# Changing side chains on a minibinder for a nucleotidyltransferase domain protein

The target was a polymerase beta nucleotidyltransferase domain-containing protein from Cyanophyceae.

Target sequence: MLTARKNRAEFLLQMKKLQQQGWQAARQAAATLKEEFGANRVVLFGSMLDHQHMTWHSDIDLAVWGIETNHYLRAGAVAERGHHFSIDLIDAESSPPHIQAAIQQGIEL

Starting binder: QKTPAERAADAIQPIVDFLQAYFDEFPPGLPLQIRRSRDDGGIRYRVAFRNPRARFVFDFTFQ

Co-folded model of the target and the binder:
Amino acid sequence: MLTARKNRAEFLLQMKKLQQQGWQAARQAAATLKEEFGANRVVLFGSMLDHQHMTWHSDIDLAVWGIETNHYLRAGAVAERGHHFSIDLIDAESSPPHIQAAIQQGIEL
Amino acid sequence: QKTPAERAADAIQPIVDFLQAYFDEFPPGLPLQIRRSRDDGGIRYRVAFRNPRARFVFDFTFQ
């Protein structure tokens, strides 16, 4: 009752704080992808867009354009420098329709 | 200094390069798709070569 509502409210506040950290990490990752790997466009999508959909284990989902396919392994790994979030890096042009729809609802970085 | 994730990517890159060269000769072509993720179980790379008629998927997991 009151304790459950207080716990829910505190969890959502923590998720909002986590989201703010995640967006900062995502912007830094996007800069790295553009500067070091030639990305010309990066979009943040997925659960990070809405703290109400997040958990303590939420990943940063990034769609990219313009990275050579054979560089994706290293690009994803390097994008994780300097923060604690996992990066799920997706080639936007080759993604399936349900991912394309999610990307359209995303935020360009 | 490379992170564990960077070392994992460097370790599998020659394998992916070989597979890409192999599948480039497979008509009508099998476009490469790479997805990576990380969770409590480690780093996972899913490397797929696919078109509507053929699909080959290779999973690499590192801790």

All structures and binding changes were computed rather than measured, and reflect how a predictive model rated each variant's interface.

## Glutamate in place of Ile12, aspartate in place of Gln13

Two new acids in the binder's first helix were predicted to destabilize the complex greatly. Ile12 had rested against target Leu73, and Gln13 had hydrogen-bonded to the backbone of target Asn70. The new binder could not be placed reliably, perhaps because burying charge against a leucine is costly. The starting binder remained the template, the design on which further changes were made.

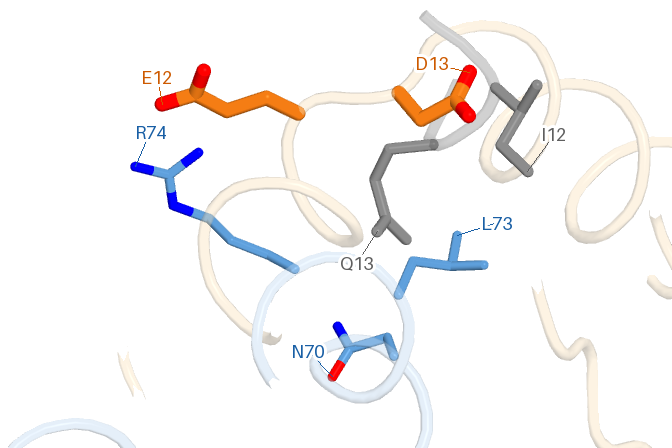
Glutamate in place of Ile12 and aspartate in place of Gln13, overlaid on the earlier pose, with old side chains gray, new ones orange and target Asn70, Leu73 and Arg74 blue. In every panel, a dashed line is a polar contact in that particular model; the text goes by what most predictions agree on, which may be fewer bonds.

## Lysine in place of both Leu32 and Asp40

With these two lysines, the modelled interface was essentially unchanged in quality. Leu32, in the first strand, had packed against target Thr69, while loop residue Asp40 had grazed target His57. Neither lysine found a lasting partner, and binder Arg36 lost its hydrogen bond to the backbone of target Ile87. These losses seemed tolerable, but the changes were not kept.

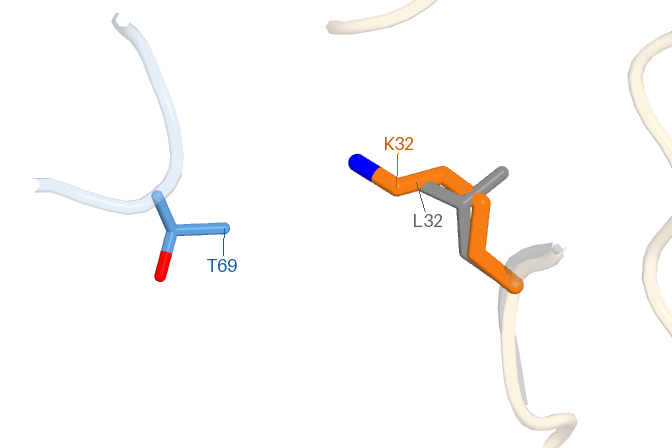
Lysine in place of Leu32 near target Thr69, with the old binder overlaid on the new pose.

## Leucine in place of Ile12, glutamate in place of Leu32, proline in place of Asp40

The modelled interface deteriorated in this design, and the template stood. The original residues had met target Leu73, Thr69 and, faintly, His57, respectively. No dependable binding arrangement emerged for their replacements, so the contacts could not identify which change did the harm.

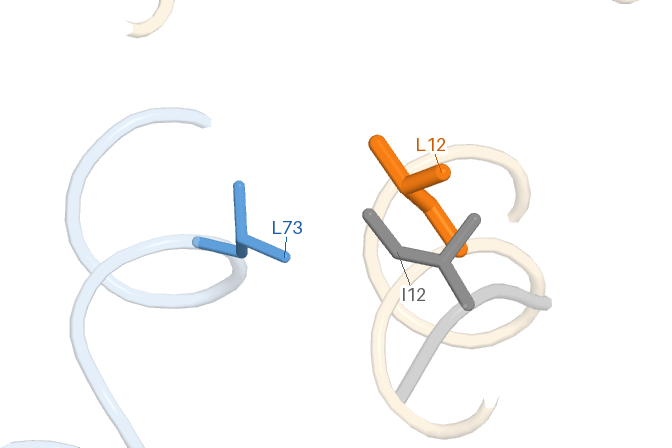
Leucine in place of Ile12, with target Leu73.

## Tyrosine in place of Glu6, tryptophan in place of Ile34, histidine in place of Asp39

These three ring-bearing side chains were predicted to destabilize the complex and were discarded. Glu6, in the helix, had formed salt bridges with target Arg74 and Arg81. On the first strand, Ile34 had packed against target Tyr72 and Leu73, and Asp39 had brushed target Ser86. The new placement was uncertain, leaving lost charge pairing and crowding by tryptophan as possible explanations.

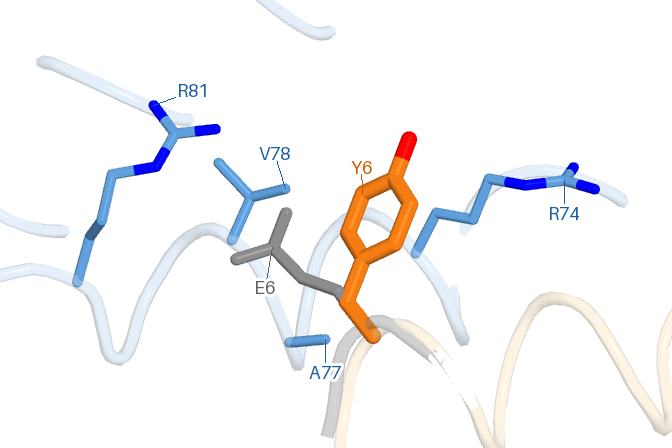
Tyrosine in place of Glu6, with target Arg74, Ala77, Val78 and Arg81.

## Valine in place of Gln13, aspartate in place of Arg36, alanine in place of Tyr45

Here the modelled interface deteriorated sharply, and the template was retained. Arg36, on the first strand, had paired with target Glu80 and hydrogen-bonded to the backbone of target Ile87. Tyr45, on the second, had covered target Leu73. The design had no trustworthy pose, but in the old one aspartate would face another acid, alanine would cover less surface, and valine could not supply Gln13's side-chain hydrogen bonding.

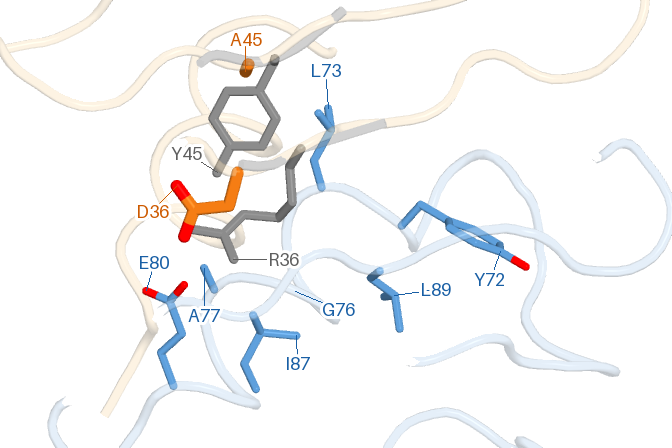
Aspartate in place of Arg36 and alanine in place of Tyr45, overlaid on the earlier pose, with target residues including Leu73, Glu80 and Ile87.

## Leucine in place of Ile12, arginine in place of Pro31

This pair was predicted to stabilize the complex, and the design became the template. Leucine preserved the hydrophobic contact with target Leu73. Pro31 had lacked a consistent partner, whereas arginine just reached target Glu93. Removing proline may also have suited the first strand, although neither change was tested alone.

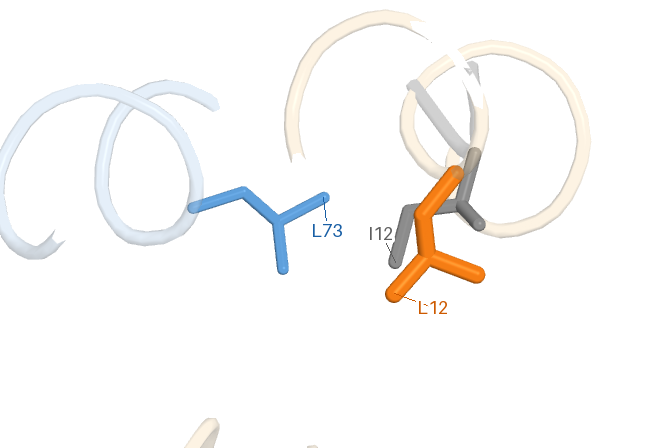
Leucine in place of Ile12, beside target Leu73.

## Leucine in place of Gln20, threonine in place of Ala48, arginine in place of Thr61

The modelled interface improved, and all three changes were carried forward. In the helix, Leu20 packed against target Asn70, which glutamine had only skimmed. Positions 48 and 61, in the second and third strands, had no regular target contact before or after. The added packing may have helped, even as binder Glu6 lost its salt bridge to target Arg74.

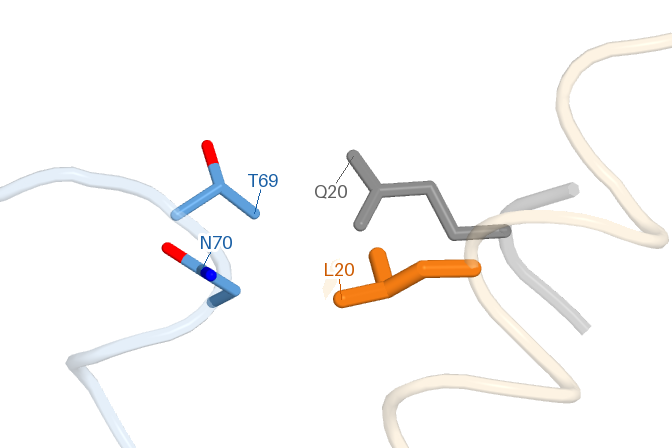
Leucine in place of Gln20, with target Thr69 and Asn70.

## Tyrosine in place of Glu6, leucine in place of Gln13, threonine in place of Asp17

Together, these helix changes were predicted to destabilize the complex severely, and none was kept. Glu6 had paired with target Arg81, Gln13 had bonded to the backbone of target Asn70, and Asp17 had lightly touched that same asparagine. The binder's position became uncertain, possibly because tyrosine and leucine could not replace the salt bridge and hydrogen bond.

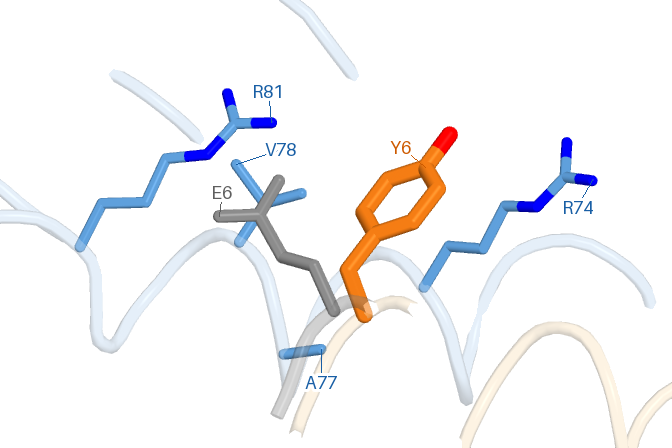
Tyrosine in place of Glu6, with target Arg74, Ala77, Val78 and Arg81.

## Proline in place of Leu32, glycine in place of Ser37, phenylalanine in place of Tyr45

With these strand changes the modelled interface deteriorated, leaving the template as it was. Pro32 still met target Thr69, Phe45 still met target Leu73, and position 37 remained without a partner. Binder Arg31, however, lost the packing it had by then acquired against target Ser94. Proline restricts the backbone and lacks an amide hydrogen, so it may have disturbed its neighbor.

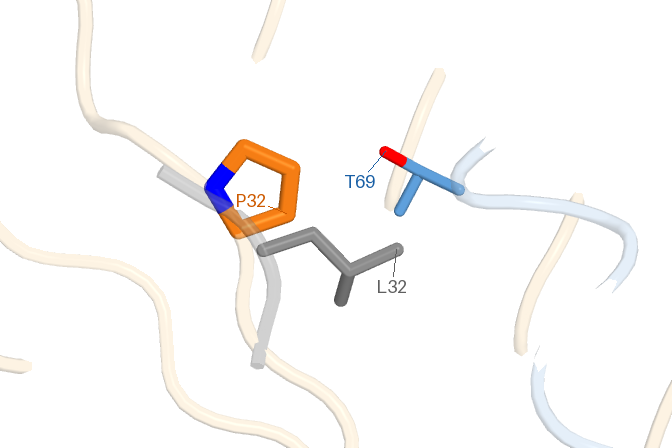
Proline in place of Leu32 near target Thr69, with the old binder overlaid on the new pose.

## Glutamate in place of Asp10, valine in place of Arg31, asparagine in place of Arg36

This combination was predicted to destabilize the complex and was dropped. Val31 maintained the packing against target Ser94, but two salt bridges faded to glancing contacts: from helix position 10 to target Arg74, and from position 36 to target Glu80. Asparagine also lost arginine's hydrogen bonds to the target backbone at Gly76 and Ile87, probably for lack of reach.

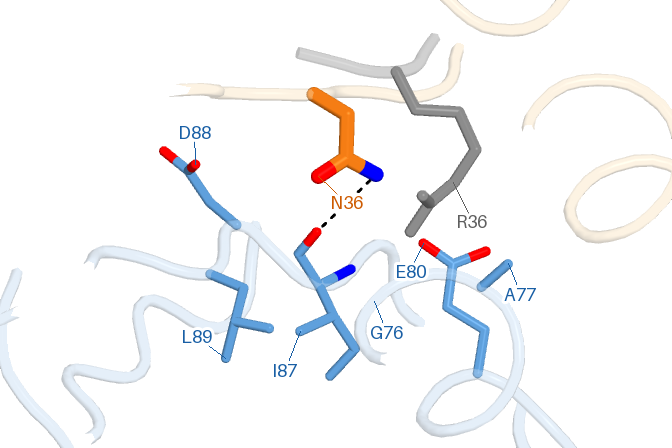
Asparagine in place of Arg36, with target residues including Gly76, Glu80 and Ile87.

## Leucine in place of Lys2, histidine in place of Arg36, glutamate in place of Arg50

The modelled interface deteriorated, so the template stayed. Leucine removed a positive loop charge near target Arg74, and position 50 held no lasting contact either way. His36 hydrogen-bonded to target Glu80 but lacked arginine's salt bridge and bonds to the target backbone, while binder Ile34 lost contact with target Tyr72. Those losses plausibly outweighed any relief from repulsion.

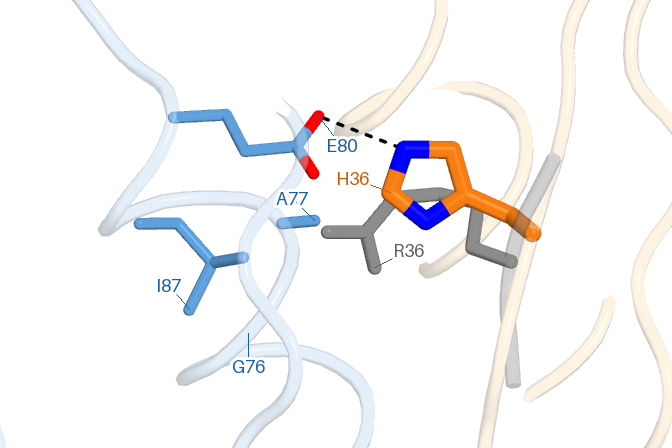
Histidine in place of Arg36, with target Gly76, Ala77, Glu80 and Ile87.

## Lysine in place of Leu32, glutamate in place of both Arg36 and Arg38

These first-strand changes were predicted to destabilize the complex strongly and were set aside. Both arginines had formed salt bridges with target Glu80. Now Glu36 put a negative charge beside that acid, and Glu38 had no stable partner. Lys32 shifted from target Thr69 to Tyr72, and binder Arg35 gained a salt bridge to target Asp59, but this apparently could not offset the charge reversals.

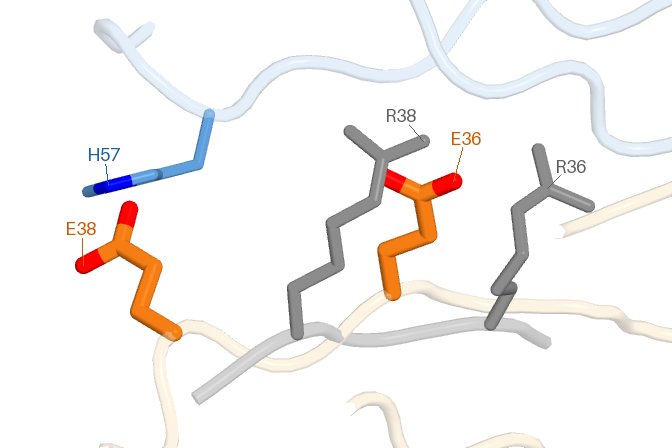
Glutamate in place of Arg36 and Arg38, with target His57 and the old binder overlaid on the new pose.

## Histidine in place of Arg36, glycine in place of Ser37, phenylalanine in place of Tyr45

This design's modelled interface deteriorated, and it was not adopted. Phe45 kept the contact with target Leu73, and Gly37 newly grazed target Ile87. His36 lay against target Gly76 and Glu80 without arginine's salt bridge or hydrogen bonds, suggesting that packing alone was insufficient there.

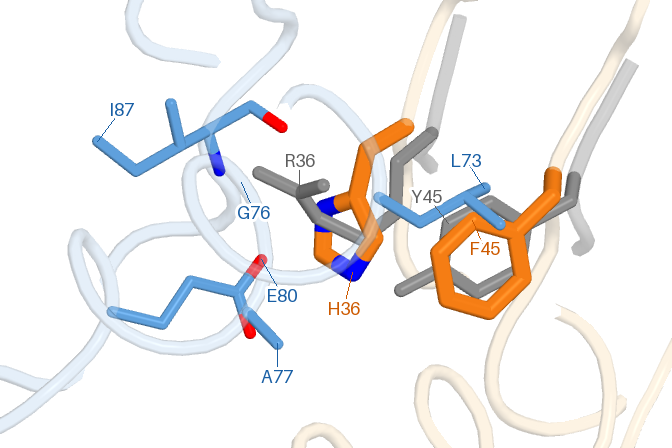
Histidine in place of Arg36 and phenylalanine in place of Tyr45 near target Leu73, Gly76 and Glu80, with the old binder overlaid on the new pose.

## Tyrosine in place of both Glu6 and Ile34

The two tyrosines were predicted to destabilize the complex greatly and were not retained. Tyr6 packed against target Arg74 and Val78 but gave up the salt bridge to target Arg81. Tyr34, like isoleucine, contacted target Tyr72 and Leu73. Although binder Arg35 gained a pairing with target Asp59, binder Leu20 left target Asn70 and binder Arg36 lost its bond to target Ile87. The larger rings may have shifted the fit.

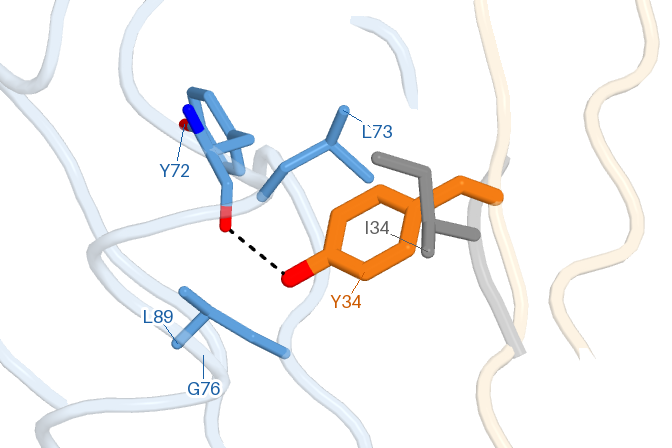
Tyrosine in place of Ile34, with target Tyr72, Leu73, Gly76 and Leu89.

## Aspartate in place of Glu6, threonine in place of Arg31

With these shorter side chains the modelled interface deteriorated sharply, and the template held. Asp6 formed salt bridges with both target Arg74 and Arg81, and Thr31 still met target Ser94. However, glutamate's packing against target Ala77 and Val78 disappeared, as did binder Leu20's against target Asn70. Length may matter alongside charge at position 6, though the contacts only partly explained so large a decline.

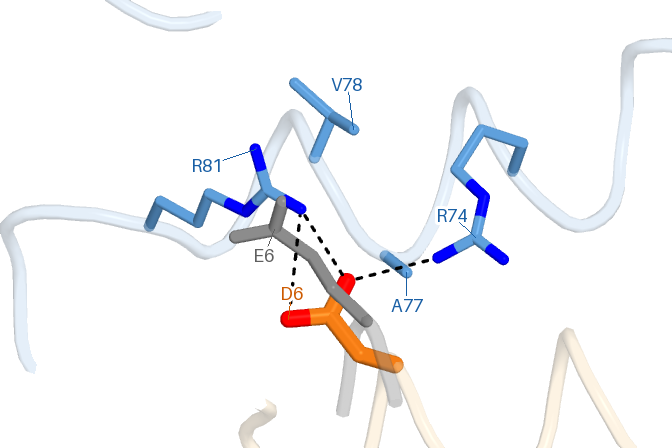
Aspartate in place of Glu6, with target Arg74, Ala77, Val78 and Arg81.

## Alanine in place of Pro27, arginine in place of Gly41

These loop changes were predicted to stabilize the complex and entered the template. Neither position consistently touched the target before or after. Elsewhere, binder Arg35 gained a salt bridge to target Asp59, while binder Ala5 lost its packing against target Ala77 and binder Arg36 its bond to target Gly76. The benefit was presumably indirect, as the contacts gave no clear explanation.

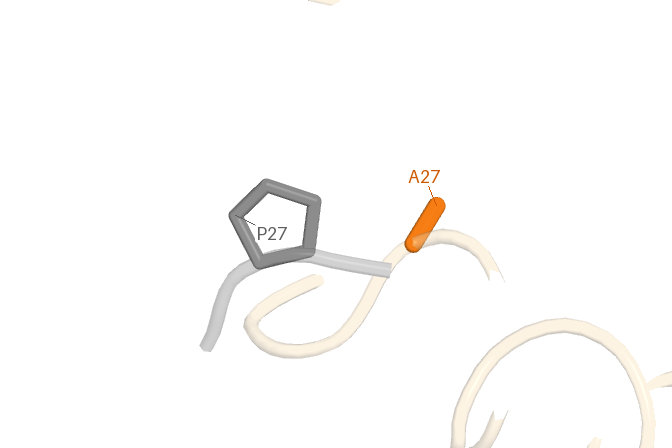
Alanine in place of Pro27, with the old binder overlaid on the new pose and no target residue near enough to draw.

## Leucine in place of Val16, glycine in place of Ser37, arginine in place of Ala54

The modelled interface improved, making this design the template. Leu16 kept the helix's contact with target Leu73 using a larger side chain. Gly37 came to brush target Asp59 and Ser86, while third-strand position 54 still had no partner.

Binder Leu32 gained a backbone hydrogen bond to target Ser94, and binder Gln33 and Ala5 packed against target Pro96 and Ala77, respectively. In exchange, binder Leu20, Arg35 and Arg36 lost their respective contacts with target Asn70, Asp59 and Gly76. The binder may have settled into a better fit, but no single change could be credited.

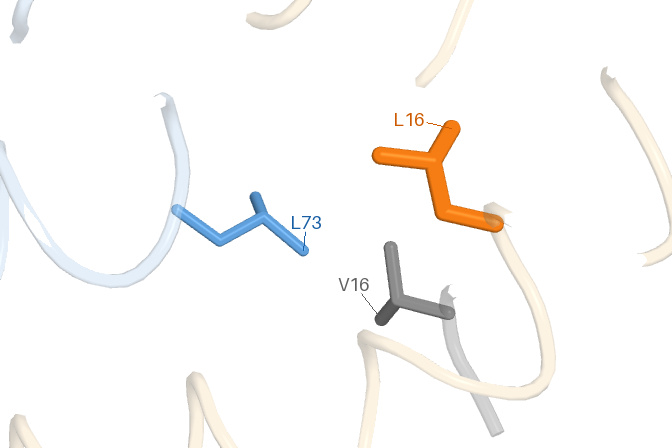
Leucine in place of Val16, beside target Leu73.

## Valine in place of Ile15, histidine in place of Arg36, isoleucine in place of Val47

This set was predicted to destabilize the complex severely and was discarded. Positions 15 and 47, in the helix and second strand, lacked persistent target contacts in either form. His36 kept the hydrogen bond to the backbone of target Ile87 but lost the salt bridge to target Glu80 and the backbone bond to target Asp88. Binder Gln33 also left target Pro96. Short and mostly neutral, histidine again seemed a poor substitute for arginine.

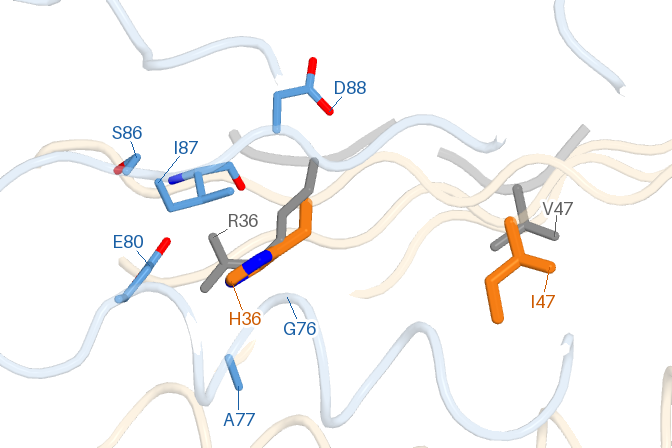
Histidine in place of Arg36 and isoleucine in place of Val47, with target residues including Glu80, Ile87 and Asp88.

## Aspartate in place of Gln13, arginine in place of Gln33, glutamate in place of Arg50

The modelled interface deteriorated greatly, and the template was unchanged. Gln13 had lightly touched target Asn70 and Leu73, Gln33 had rested against target Pro96, and Arg50 had had no regular partner. An acid near the target's leucine may again have been unfavorable, but without a reliable placement the cause stayed unresolved.

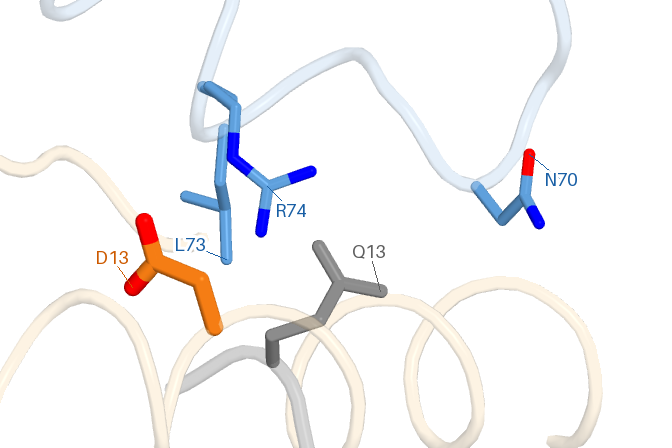
Aspartate in place of Gln13, with target Asn70, Leu73 and Arg74.

## The final design and what the predictions favor

The best design was the template completed by Leu16, Gly37 and Arg54, which also carried Leu12, Leu20, Ala27, Arg31, Arg41, Thr48 and Arg61. Its interface was confidently modelled and greatly improved over the start.

Final binder: QKTPAERAADALQPILDFLLAYFDEFAPGLRLQIRRGRDDRGIRYRVTFRNPRRRFVFDFRFQ

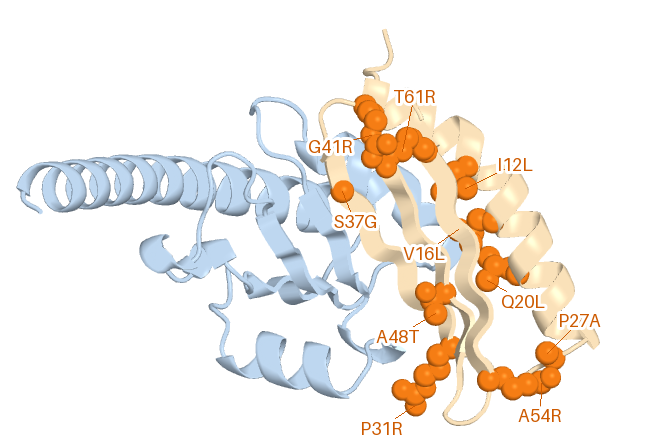
The whole final complex, with the target pale blue, the binder pale orange and side chains that differ from the start as orange spheres.

The predictions favor a binder that surrounds target Leu73 with nonpolar surface, supplied here by Ala9, Leu12, Leu16, Ile34 and the ring of Tyr45. Binder Ala5 and Leu20 extended the packing to target Ala77 and Thr69.

Around that patch, they favor long side chains of complementary charge. Binder Glu6 paired with target Arg81 while lying against target Ala77 and Val78, and binder Arg35 and Arg36 paired with target Asp88 and Glu80, respectively. The first strand was further held by hydrogen bonds from Arg36 to target Ile87 and Asp88 and from Leu32's backbone to target Ser94, and by Gln33 packing against target Pro96.

The predictions argue against replacing binder Glu6, Gln13 or Arg36, putting bulky aromatics at position 34, or placing acids near target Leu73 or Glu80. Every such design had a poorer modelled interface, although each carried more than one change, so these preferences remain inferences from recurring patterns.